# Nanobody substitutions against a Shewanella DUF3261 protein

The target is a DUF3261 domain-containing protein from Shewanella.

Target sequence: MRSIVCLLLLGIISGCQSSHRWQQTCVPLAATANYCLAPLPWQQHVTPLPADIAQQVRFEHNGKAQELLLQLQFAPENEIMVGLAPLGQSLFTLSFDGNTLNSEHSVLLASNFRGDYLMAVQQLVYWPAAMVQQAIPEANIRDFRCQQGYCRELTLNGKMLASIHYEQTPGWQSPVAVELPDANLRLTIKPM

Starting nanobody, numbered sequentially along the chain: QVQLQESGGGLVMTGGSLRLSCAVSGRTFGILAMAWFRQAPGKEREFVSGMLWILGKTYSADSVKDRFTISRDKTKNTVYLQMNSLKPEDTAVYYCAASKPGNLDFIYNPSEYAYWGQGTQVTVSS

Predicted starting complex, target first:
């Protein structure tokens, strides 16, 4: 059992009826390693400000597949991610200023939704390797050319924590496949 | 923060066409959707057509969906409503609207829109 319920019980009784900012957001990627959300790269002047983009995301978890549409908007001091059902209903809004993640979601969204994990996956895929490395110091990150495209791997003591395949040059316009073995989670991300 | 100005209304005969324009100025960060609403005398404001700002998916009321098309010119920051095969019942003041920043439950609901233009009159004569 992933301990979403335990996290809610340990710290979030006061937050169960409304979404609020998280002060510092870390998500476990291994028993001994957390990924703590990094700042925005364009706020740190490491990358240019991305263009706004839409994405189709397909999640595969324990043999079940779900689809999500994302609207991503970027500003110098903030990022907004809006998640939509395939029919266009808004499910959640995430706002991240490089330090604090704020989350609001519709009652239509399942109670086990983790906006912090989704933001962490975005950073694993799109942030520069050096920033990802700082976000999970215990792990090793490796970017390399694979047989068909480009790859990023995150490992700890020889164990794969994340495997990312970019069909094109890494960036917002590449289709991406993500695998998180410990979570038995696969994602595909397609720019629209 | 966001300012909207409609243009392109006027008088047209039944079966004619008009294209409405909505100039979008100011900061568009956080806009989730844009839509056209209309209000005829003595009636409530009703949804005509809308689009998700980044995704580009469009929605139209059943009464217009084969005749009206919403579109966007990203380089001009302008939203259009192409109205074809106009009927007298299309006579109304047409409003351009933009969603509130943050959560958007339904594109059809006027309460989801925080920014409104002043409106442009469309009159369809027989």
């Amino acid at each position: 059992m992933r301990s979403i319920v335990c996290l809610l019980l340990l710290g979030i009784i006061s937050g169960c009826q409304s979404s609020h900012r998280w002060q510092q957001t870390c998500v476990p990627l291994a028993a001994t390693a957390n990924y703590c959300l990094a700042p925005l790269p364009w706020q740190q002047h490491v990358t240019p400000l991305p263009a706004d983009i839409a994405q189709q995301v397909r999640f595969e978890h324990n043999g079940k597949a779900q689809e999500l549409l994302l609207q991503l908007q970027f500003a110098p001091e903030n990022e907004i991610m809006v998640g939509l059902a395939p029919l266009g209903q808004s499910l959640f809004t995430l706002s991240f200023d490089g330090n604090t993640l704020n989350s609001e979601h519709s009652v239509l969204l399942a109670s086990n939704f983790r906006g912090d994990y989704l933001m962490a996956v975005q950073q694993l895929v799109y942030w520069p390797a050096a920033m990802v490395q700082q976000a999970i110091p215990e792990a090793n990150i490796r970017d390399f050319r694979c047989q068909q495209g480009y790859c990023r791997e995150l490992t700890l003591n020889g164990k794969m924590l994340a495997s990312i395949h970019y069909e094109q040059t890494p960036g917002w316009q590449s289709p991406v496949a993500v695998e998180l073995p410990d979570a038995n989670l696969r994602l595909t991300i397609k720019p629209m | 923060q966001v300012q909207l100005q409609e243009s392109g209304g006027g008088l047209v005969m039944t079966g004619g066409s008009l294209r409405l324009s909505c100039a979008v100025s100011g900061r568009t960060f956080g806009i989730l959707a844009m839509a056209w609403f209309r209000q005829a005398p003595g009636k409530e404001r009703e949804f005509v057509s809308g689009m998700l700002w980044i995704l580009g998916k469009t929605y139209s009321a059943d009464s217009v969906k084969d005749r009206f098309t919403i579109s966007r010119d990203k380089t001009k920051n302008t939203v259009y409503l192409q109205m074809n095969s106009l009927k007298p019942e299309d006579t109304a003041v047409y409003y351009c609207a933009a969603s509130k920043p943050g959560n958007l439950d339904f594109i059809y609901n006027p309460s989801e829109y925080a920014y409104w233009g002043q409106g442009t009159q469309v009159t369809v004569s027989s």

Every complex here is a computed model, and every outcome is a prediction drawn from it rather than a measurement.

## Round 1

Q: The binder's Gly30, in CDR1, makes a backbone hydrogen bond to target Gln73, and its Tyr59, in CDR2, grazes target Leu87 and Gly88. How does Gly30→Tyr/Tyr59→Asn fare?

A: It scores far below the starting design, which remains the running best. No reliable binding arrangement emerges. Position 30 may lack room for a ring, though either substitution could be responsible.

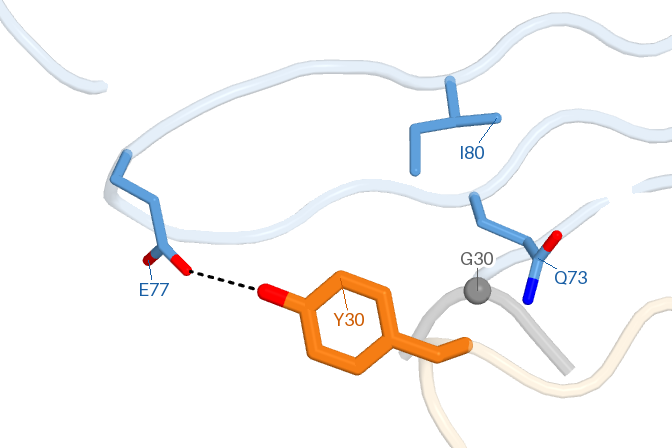
Gly30→Tyr, with the old residue gray, the new one orange, and target Gln73, Glu77 and Ile80 blue. Dashes in these pictures mark polar contacts in a single prediction; a bond that most other predictions lack is treated as absent in the text.

## Round 2

Q: In CDR2, Leu52 rests on target Leu84, while Ile54 lies against target Asp52, Ile53, Ala54, Gln71 and Gln73. What follows from Leu52→Arg/Ile54→Val?

A: The pair is favored by the calculation and becomes the running best. Arg52 still meets target Leu84, plausibly through its hydrocarbon stem. Val54 gives up target Ala54 but keeps a backbone hydrogen bond to Gln71. Binder Lys57 and Tyr59 now engage target Gly88, suggesting that CDR2 settles more snugly.

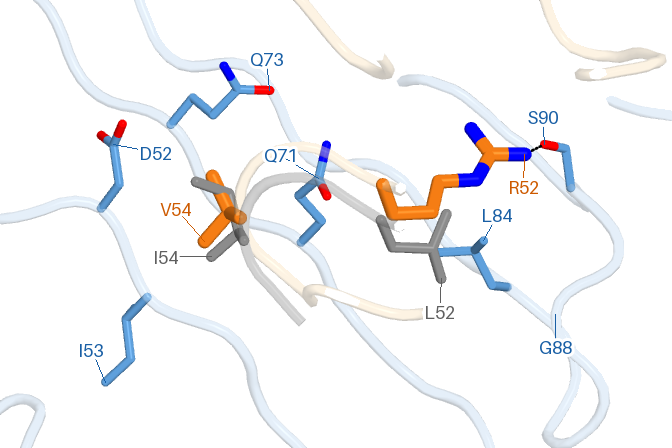
Leu52→Arg/Ile54→Val beside target Asp52, Ile53, Gln71, Gln73 and Leu84.

## Round 3

Q: Lys57 in CDR2 leans on target Leu87 and Gly88, and Glu112 in CDR3 has no lasting target contact. How does Lys57→Ile/Glu112→Asp compare?

A: It scores above the running best and is carried forward. Ile57 touches target Gly88, Asp112 stays unengaged, and binder Val54 and Leu55 gain packing on the target's strands. Removing a charge beside these largely nonpolar contacts may help, but neither substitution is tested alone.

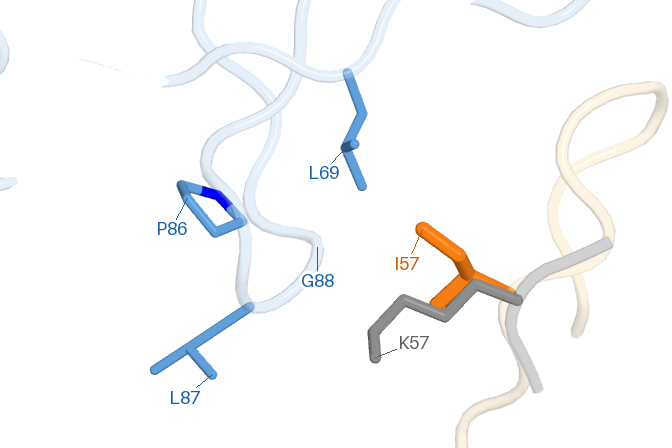
Lys57→Ile near target Leu69, Pro86, Leu87 and Gly88.

## Round 4

Q: Phe29 in CDR1 sits among target Gln73, Phe74, Ala75, Asn78 and Ile80, and binder Ile57 meets target Gly88. What does Phe29→Ala/Ile57→Asp do?

A: It is strongly disfavored and is dropped. The model cannot place the binder with confidence, so there are no new contacts to read. Losing the broad aromatic surface and introducing an acid at a packing position are both plausible costs.

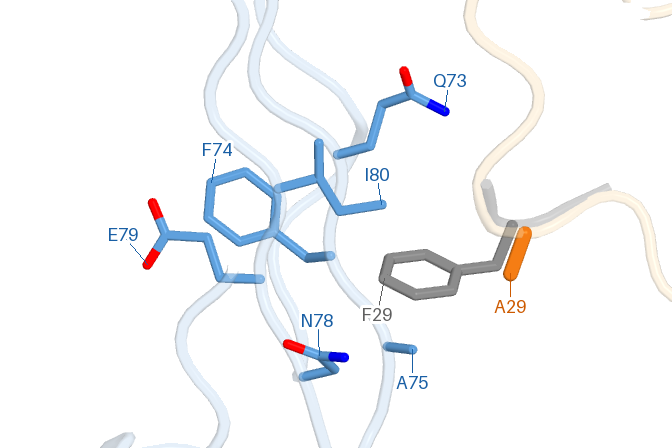
Phe29→Ala laid onto the earlier design's pose, with target Gln73, Phe74, Ala75, Asn78 and Ile80.

## Round 5

Q: Leu55 in CDR2 nestles against target Ala54, Leu69, Leu70, Gln71 and Leu84. Asp105 in CDR3 brushes target Gln17 and Ser90. Where does Leu55→Arg/Asp105→Pro land?

A: It is far inferior by the score, and the running best stands. No dependable complex is predicted. Arginine may bury a charge among leucines, while proline removes a backbone hydrogen-bond donor and could distort CDR3.

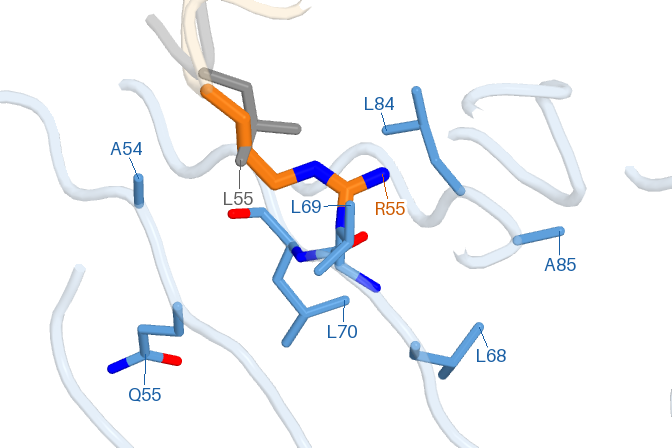
Leu55→Arg superimposed on the earlier design's pose, near target Ala54, Leu69, Leu70 and Leu84.

## Round 6

Q: The backbones of Ile31 (CDR1) and Gly102 (CDR3) hydrogen-bond to target Gln73 and Gln17, respectively. Binder Val54 covers target Asp52 through Ala54, Gln71 and Gln73. What about Ile31→Leu/Val54→Ile/Gly102→Arg?

A: The variant is expected to be a much weaker binder and is set aside. Leu31 and Ile54 reproduce the old contacts, but Arg102 finds no steady partner, and binder Leu104 also leaves target Gln17. Replacing the flexible glycine may disturb CDR3, although its effect is not isolated.

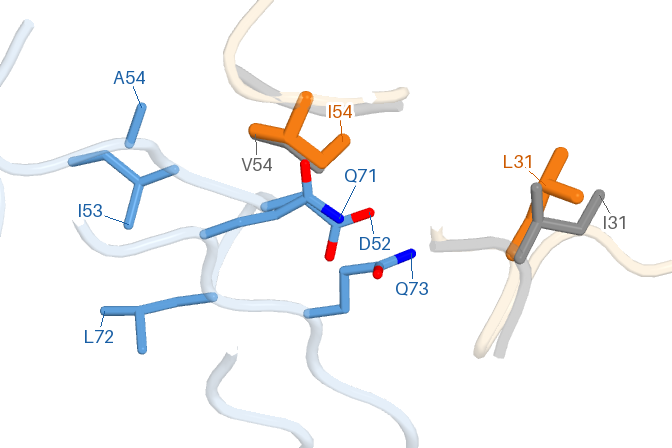
Ile31→Leu/Val54→Ile with target Asp52, Ile53, Ala54, Gln71 and Gln73.

## Round 7

Q: Binder Ile31 bonds through its backbone to target Gln73, Leu55 occupies the patch around target Leu69 and Leu84, and Pro101 in CDR3 skims target Ile80. How does Ile31→Leu/Leu55→Ala/Pro101→Ala fare?

A: It is superior by the score and becomes the running best. Ala55 surrenders the leucine's packing but retains its backbone bond to target Gln71. Leu31 bonds to both target Gln71 and Gln73, and Ala101 settles on target Ile80. Binder Gly30, Tyr59 and Asp105 gain hydrogen bonds, while Leu32 and Arg52 lose others. Smaller side chains may let the backbones fit better, but the credit belongs to the set.

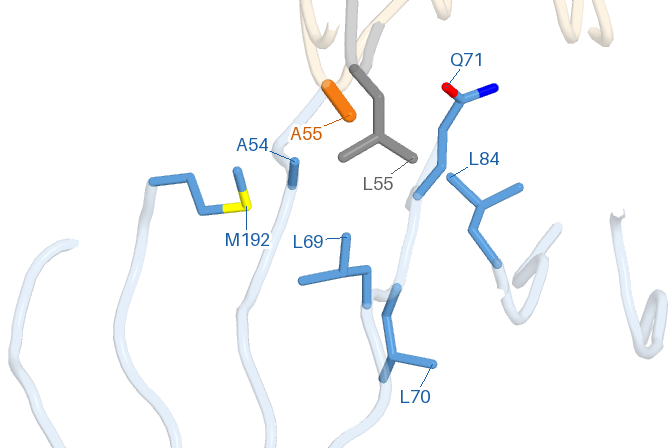
Leu55→Ala facing target Ala54, Leu69, Leu70, Gln71 and Leu84.

## Round 8

Q: Binder Phe29 fills its site between target Gln73 and Ile80, and binder Ala101 also touches Ile80. What comes of Phe29→Leu/Ala101→Ser?

A: The calculation heavily disfavors it, so neither substitution is kept. Leu29 misses target Phe74 and Asn78, Ser101 moves to target Thr93, and binder Leu104 loses target Phe92 and His105. Hydrophobicity alone may not replace the ring's reach, though the polar serine could also unsettle CDR3.

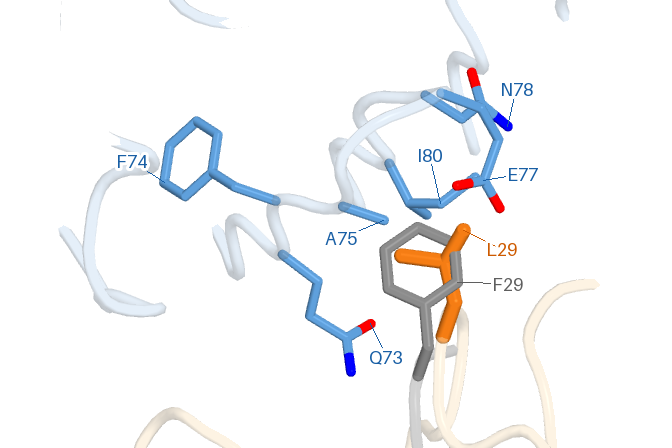
Phe29→Leu among target Gln73, Phe74, Ala75, Asn78 and Ile80.

## Round 9

Q: Binder Leu31 makes backbone bonds to target Gln71 and Gln73. Leu104 in CDR3 presses against target Ser90, Leu91, Phe92, His105 and Ser106. How does Leu31→Thr/Leu104→Asn compare?

A: It scores far below the running best and is discarded. Thr31 loses target Gln71. Asn104 hydrogen-bonds to the backbone of target His105 and Ser106 but abandons Ser90, Leu91 and Phe92. The new polar bonds probably cannot repay the lost nonpolar packing.

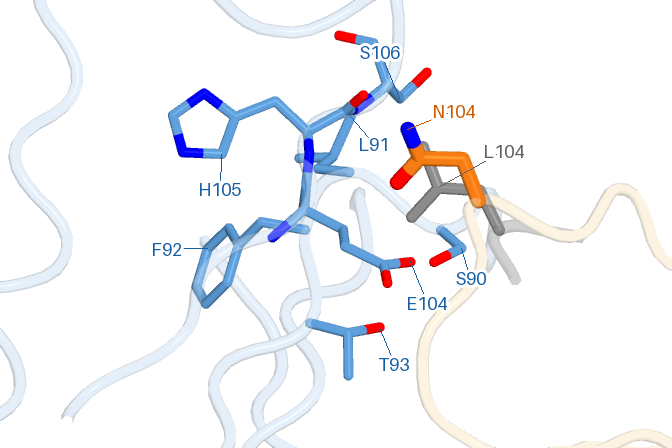
Leu104→Asn beside target Ser90, Leu91, Phe92, His105 and Ser106.

## Round 10

Q: Binder Phe29 contacts target Phe74, Ile80 and their neighbors, while Gly102 now only grazes target Thr93 and Glu104. What does Phe29→Gln/Gly102→Asn bring?

A: A much weaker binder is expected, and the running best holds. The binder shifts on the target. Gln29 trades the ring's packing for a hydrogen bond to the backbone of target Phe74, and Asn102 engages target Thr93. The shift suggests that Phe29 helps fix the binder's position.

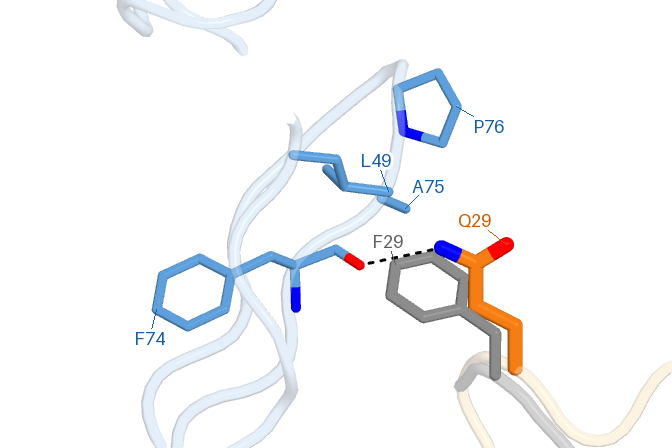
Phe29→Gln with the old binder laid onto the new pose, near target Leu49, Phe74, Ala75 and Pro76.

## Round 11

Q: Binder Leu31 and Ala55 both make backbone bonds to target Gln71, with Leu31 also reaching target Gln73. Where does Leu31→Lys/Ala55→His land?

A: It is far inferior by the score and is not retained. The binder's placement is uncertain, so contacts cannot explain the result. Added charge or bulk might disrupt the close approach to target Gln71.

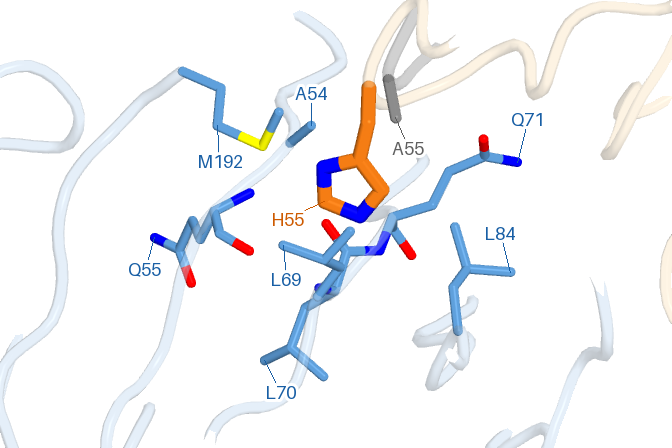
Ala55→His overlaid on the earlier design's pose, with target Ala54, Leu69, Gln71, Leu84 and Met192.

## Round 12

Q: Binder Val54 lies on target Asp52, Ile53, Gln71 and Gln73, and binder Leu104 covers the patch around target Phe92. What is the effect of Val54→Ile/Leu104→Gly?

A: The pair is strongly disfavored, leaving the running best unchanged. Ile54 adds target Ala54, but Gly104 merely brushes target Ser90 and Ser106, and binder Asp105 loses hydrogen bonds to Ser90. The missing leucine is the likelier cause, although Ile54 also appears in the disfavored variant of round 6.

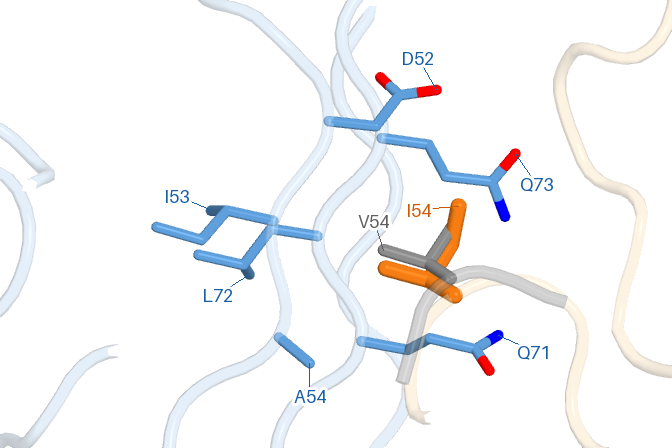
Val54→Ile against target Asp52, Ile53, Ala54, Gln71 and Gln73.

## Round 13

Q: Binder Gly30 bonds to target Gln73, Leu104 rests by target Leu91 and Phe92, and Asp105 pairs backbone to backbone with target Ser90. How does Gly30→Ile/Leu104→Gln/Asp105→Gln fare?

A: It scores far below the running best and is dropped. Modeling yields no trustworthy arrangement. A branched residue may strain CDR1, while the glutamines could cost CDR3 its packing and hydrogen-bond geometry; these effects cannot be separated.

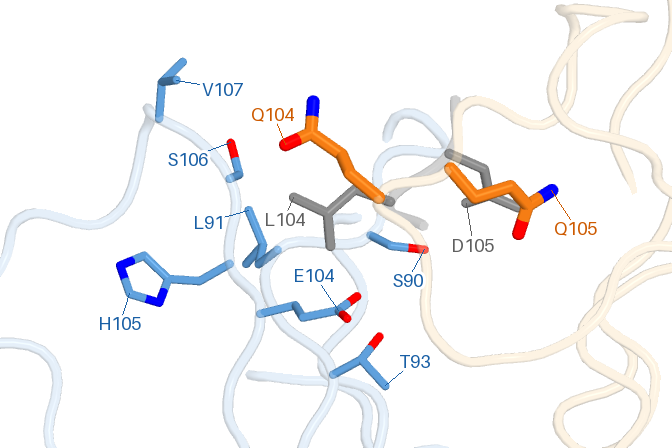
Leu104→Gln/Asp105→Gln near target Ser90, Leu91, His105 and Ser106.

## Round 14

Q: Binder Phe29 spans target Gln73, Phe74, Ala75, Asn78 and Ile80, while binder Leu104 bridges the target segments around Leu91 and Ser106. What follows from Phe29→Trp/Leu104→Glu?

A: The variant is expected to bind much more weakly and is set aside. Trp29 loses target Gln73 and Phe74, and Glu104 holds only target Ser106. The larger ring may fit poorly, and a carboxylate probably suits the leucine's partly nonpolar site badly.

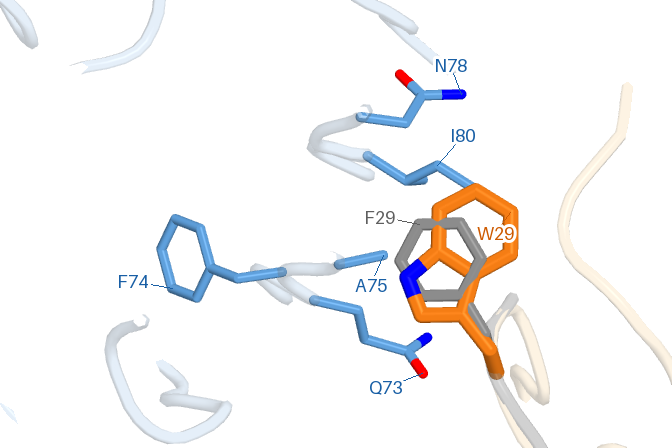
Phe29→Trp with target Gln73, Phe74, Ala75, Asn78 and Ile80.

## Round 15

Q: Leu32 in CDR1 sits on target Val82. In CDR3, Asn103 skims target Glu104, and Phe106 lies over target Gly88 and Gln89. How does Leu32→Gln/Asn103→His/Phe106→Leu compare?

A: The calculation strongly disfavors it, and the running best stays. Gln32 hydrogen-bonds to target Gln71 and Gln73, while binder Gly30 and Leu31 lose backbone bonds there, suggesting competition for the same partners. His103 makes only glancing contact, and Leu106 has no steady hold, which may add to the cost.

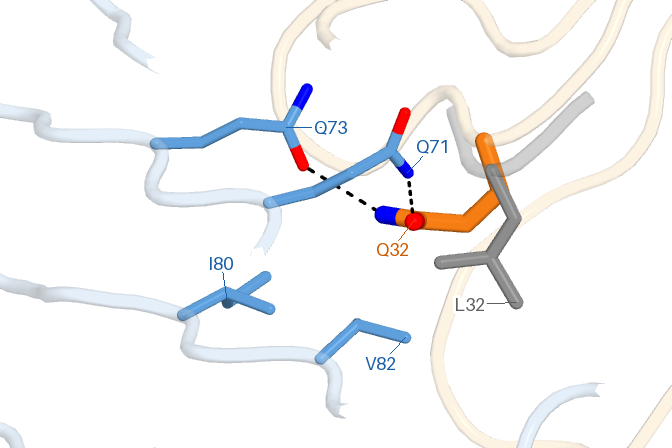
Leu32→Gln beside target Gln71, Gln73, Ile80 and Val82.

## What this target wants

The overall best comes from round 7 and scores far above the start, with a confidently predicted interface. It carries Ile31→Leu/Leu52→Arg/Ile54→Val/Leu55→Ala/Lys57→Ile/Pro101→Ala/Glu112→Asp.

Final nanobody: QVQLQESGGGLVMTGGSLRLSCAVSGRTFGLLAMAWFRQAPGKEREFVSGMRWVAGITYSADSVKDRFTISRDKTKNTVYLQMNSLKPEDTAVYYCAASKAGNLDFIYNPSDYAYWGQGTQVTVSS

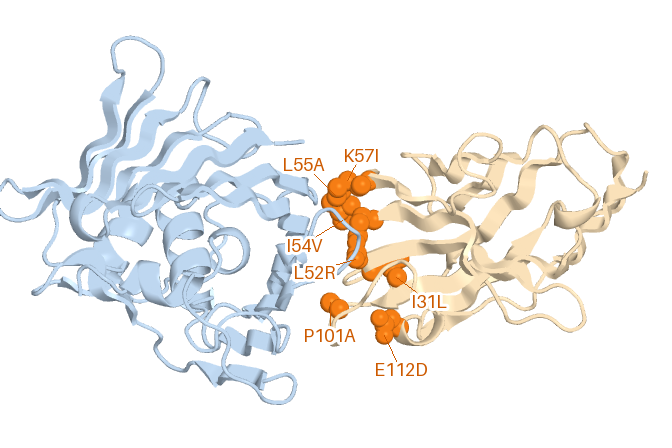
The final complex, with the target pale blue, the binder pale orange and the substituted side chains as orange spheres.

The predictions favor nonpolar packing around a set of backbone hydrogen bonds. Binder Phe29 covers the site around target Phe74 and Ile80, Leu32 meets target Val82, Leu104 meets target Leu91 and Phe92, and Phe106 covers target Gly88 and Gln89. The backbones of binder positions 30, 31, 54 and 55 engage target Gln71 or Gln73, while binder Asp105 and Ile107 pair with target Ser90 and Gly88.

Around these contacts, the favored binder has compact residues at Gly30, Val54, Ala55, Ala101 and Gly102, a long Arg52 reaching target Leu84 and Gly88, and a nonpolar Ile57 against target Leu69 and Met192.

The predictions disfavor replacing Phe29, making position 104 polar or removing its side chain, making position 32 polar, enlarging the glycines, and placing arginine or histidine at 55. Because every round combines substitutions, these preferences are inferences, best supported at the repeatedly varied Phe29 and Leu104.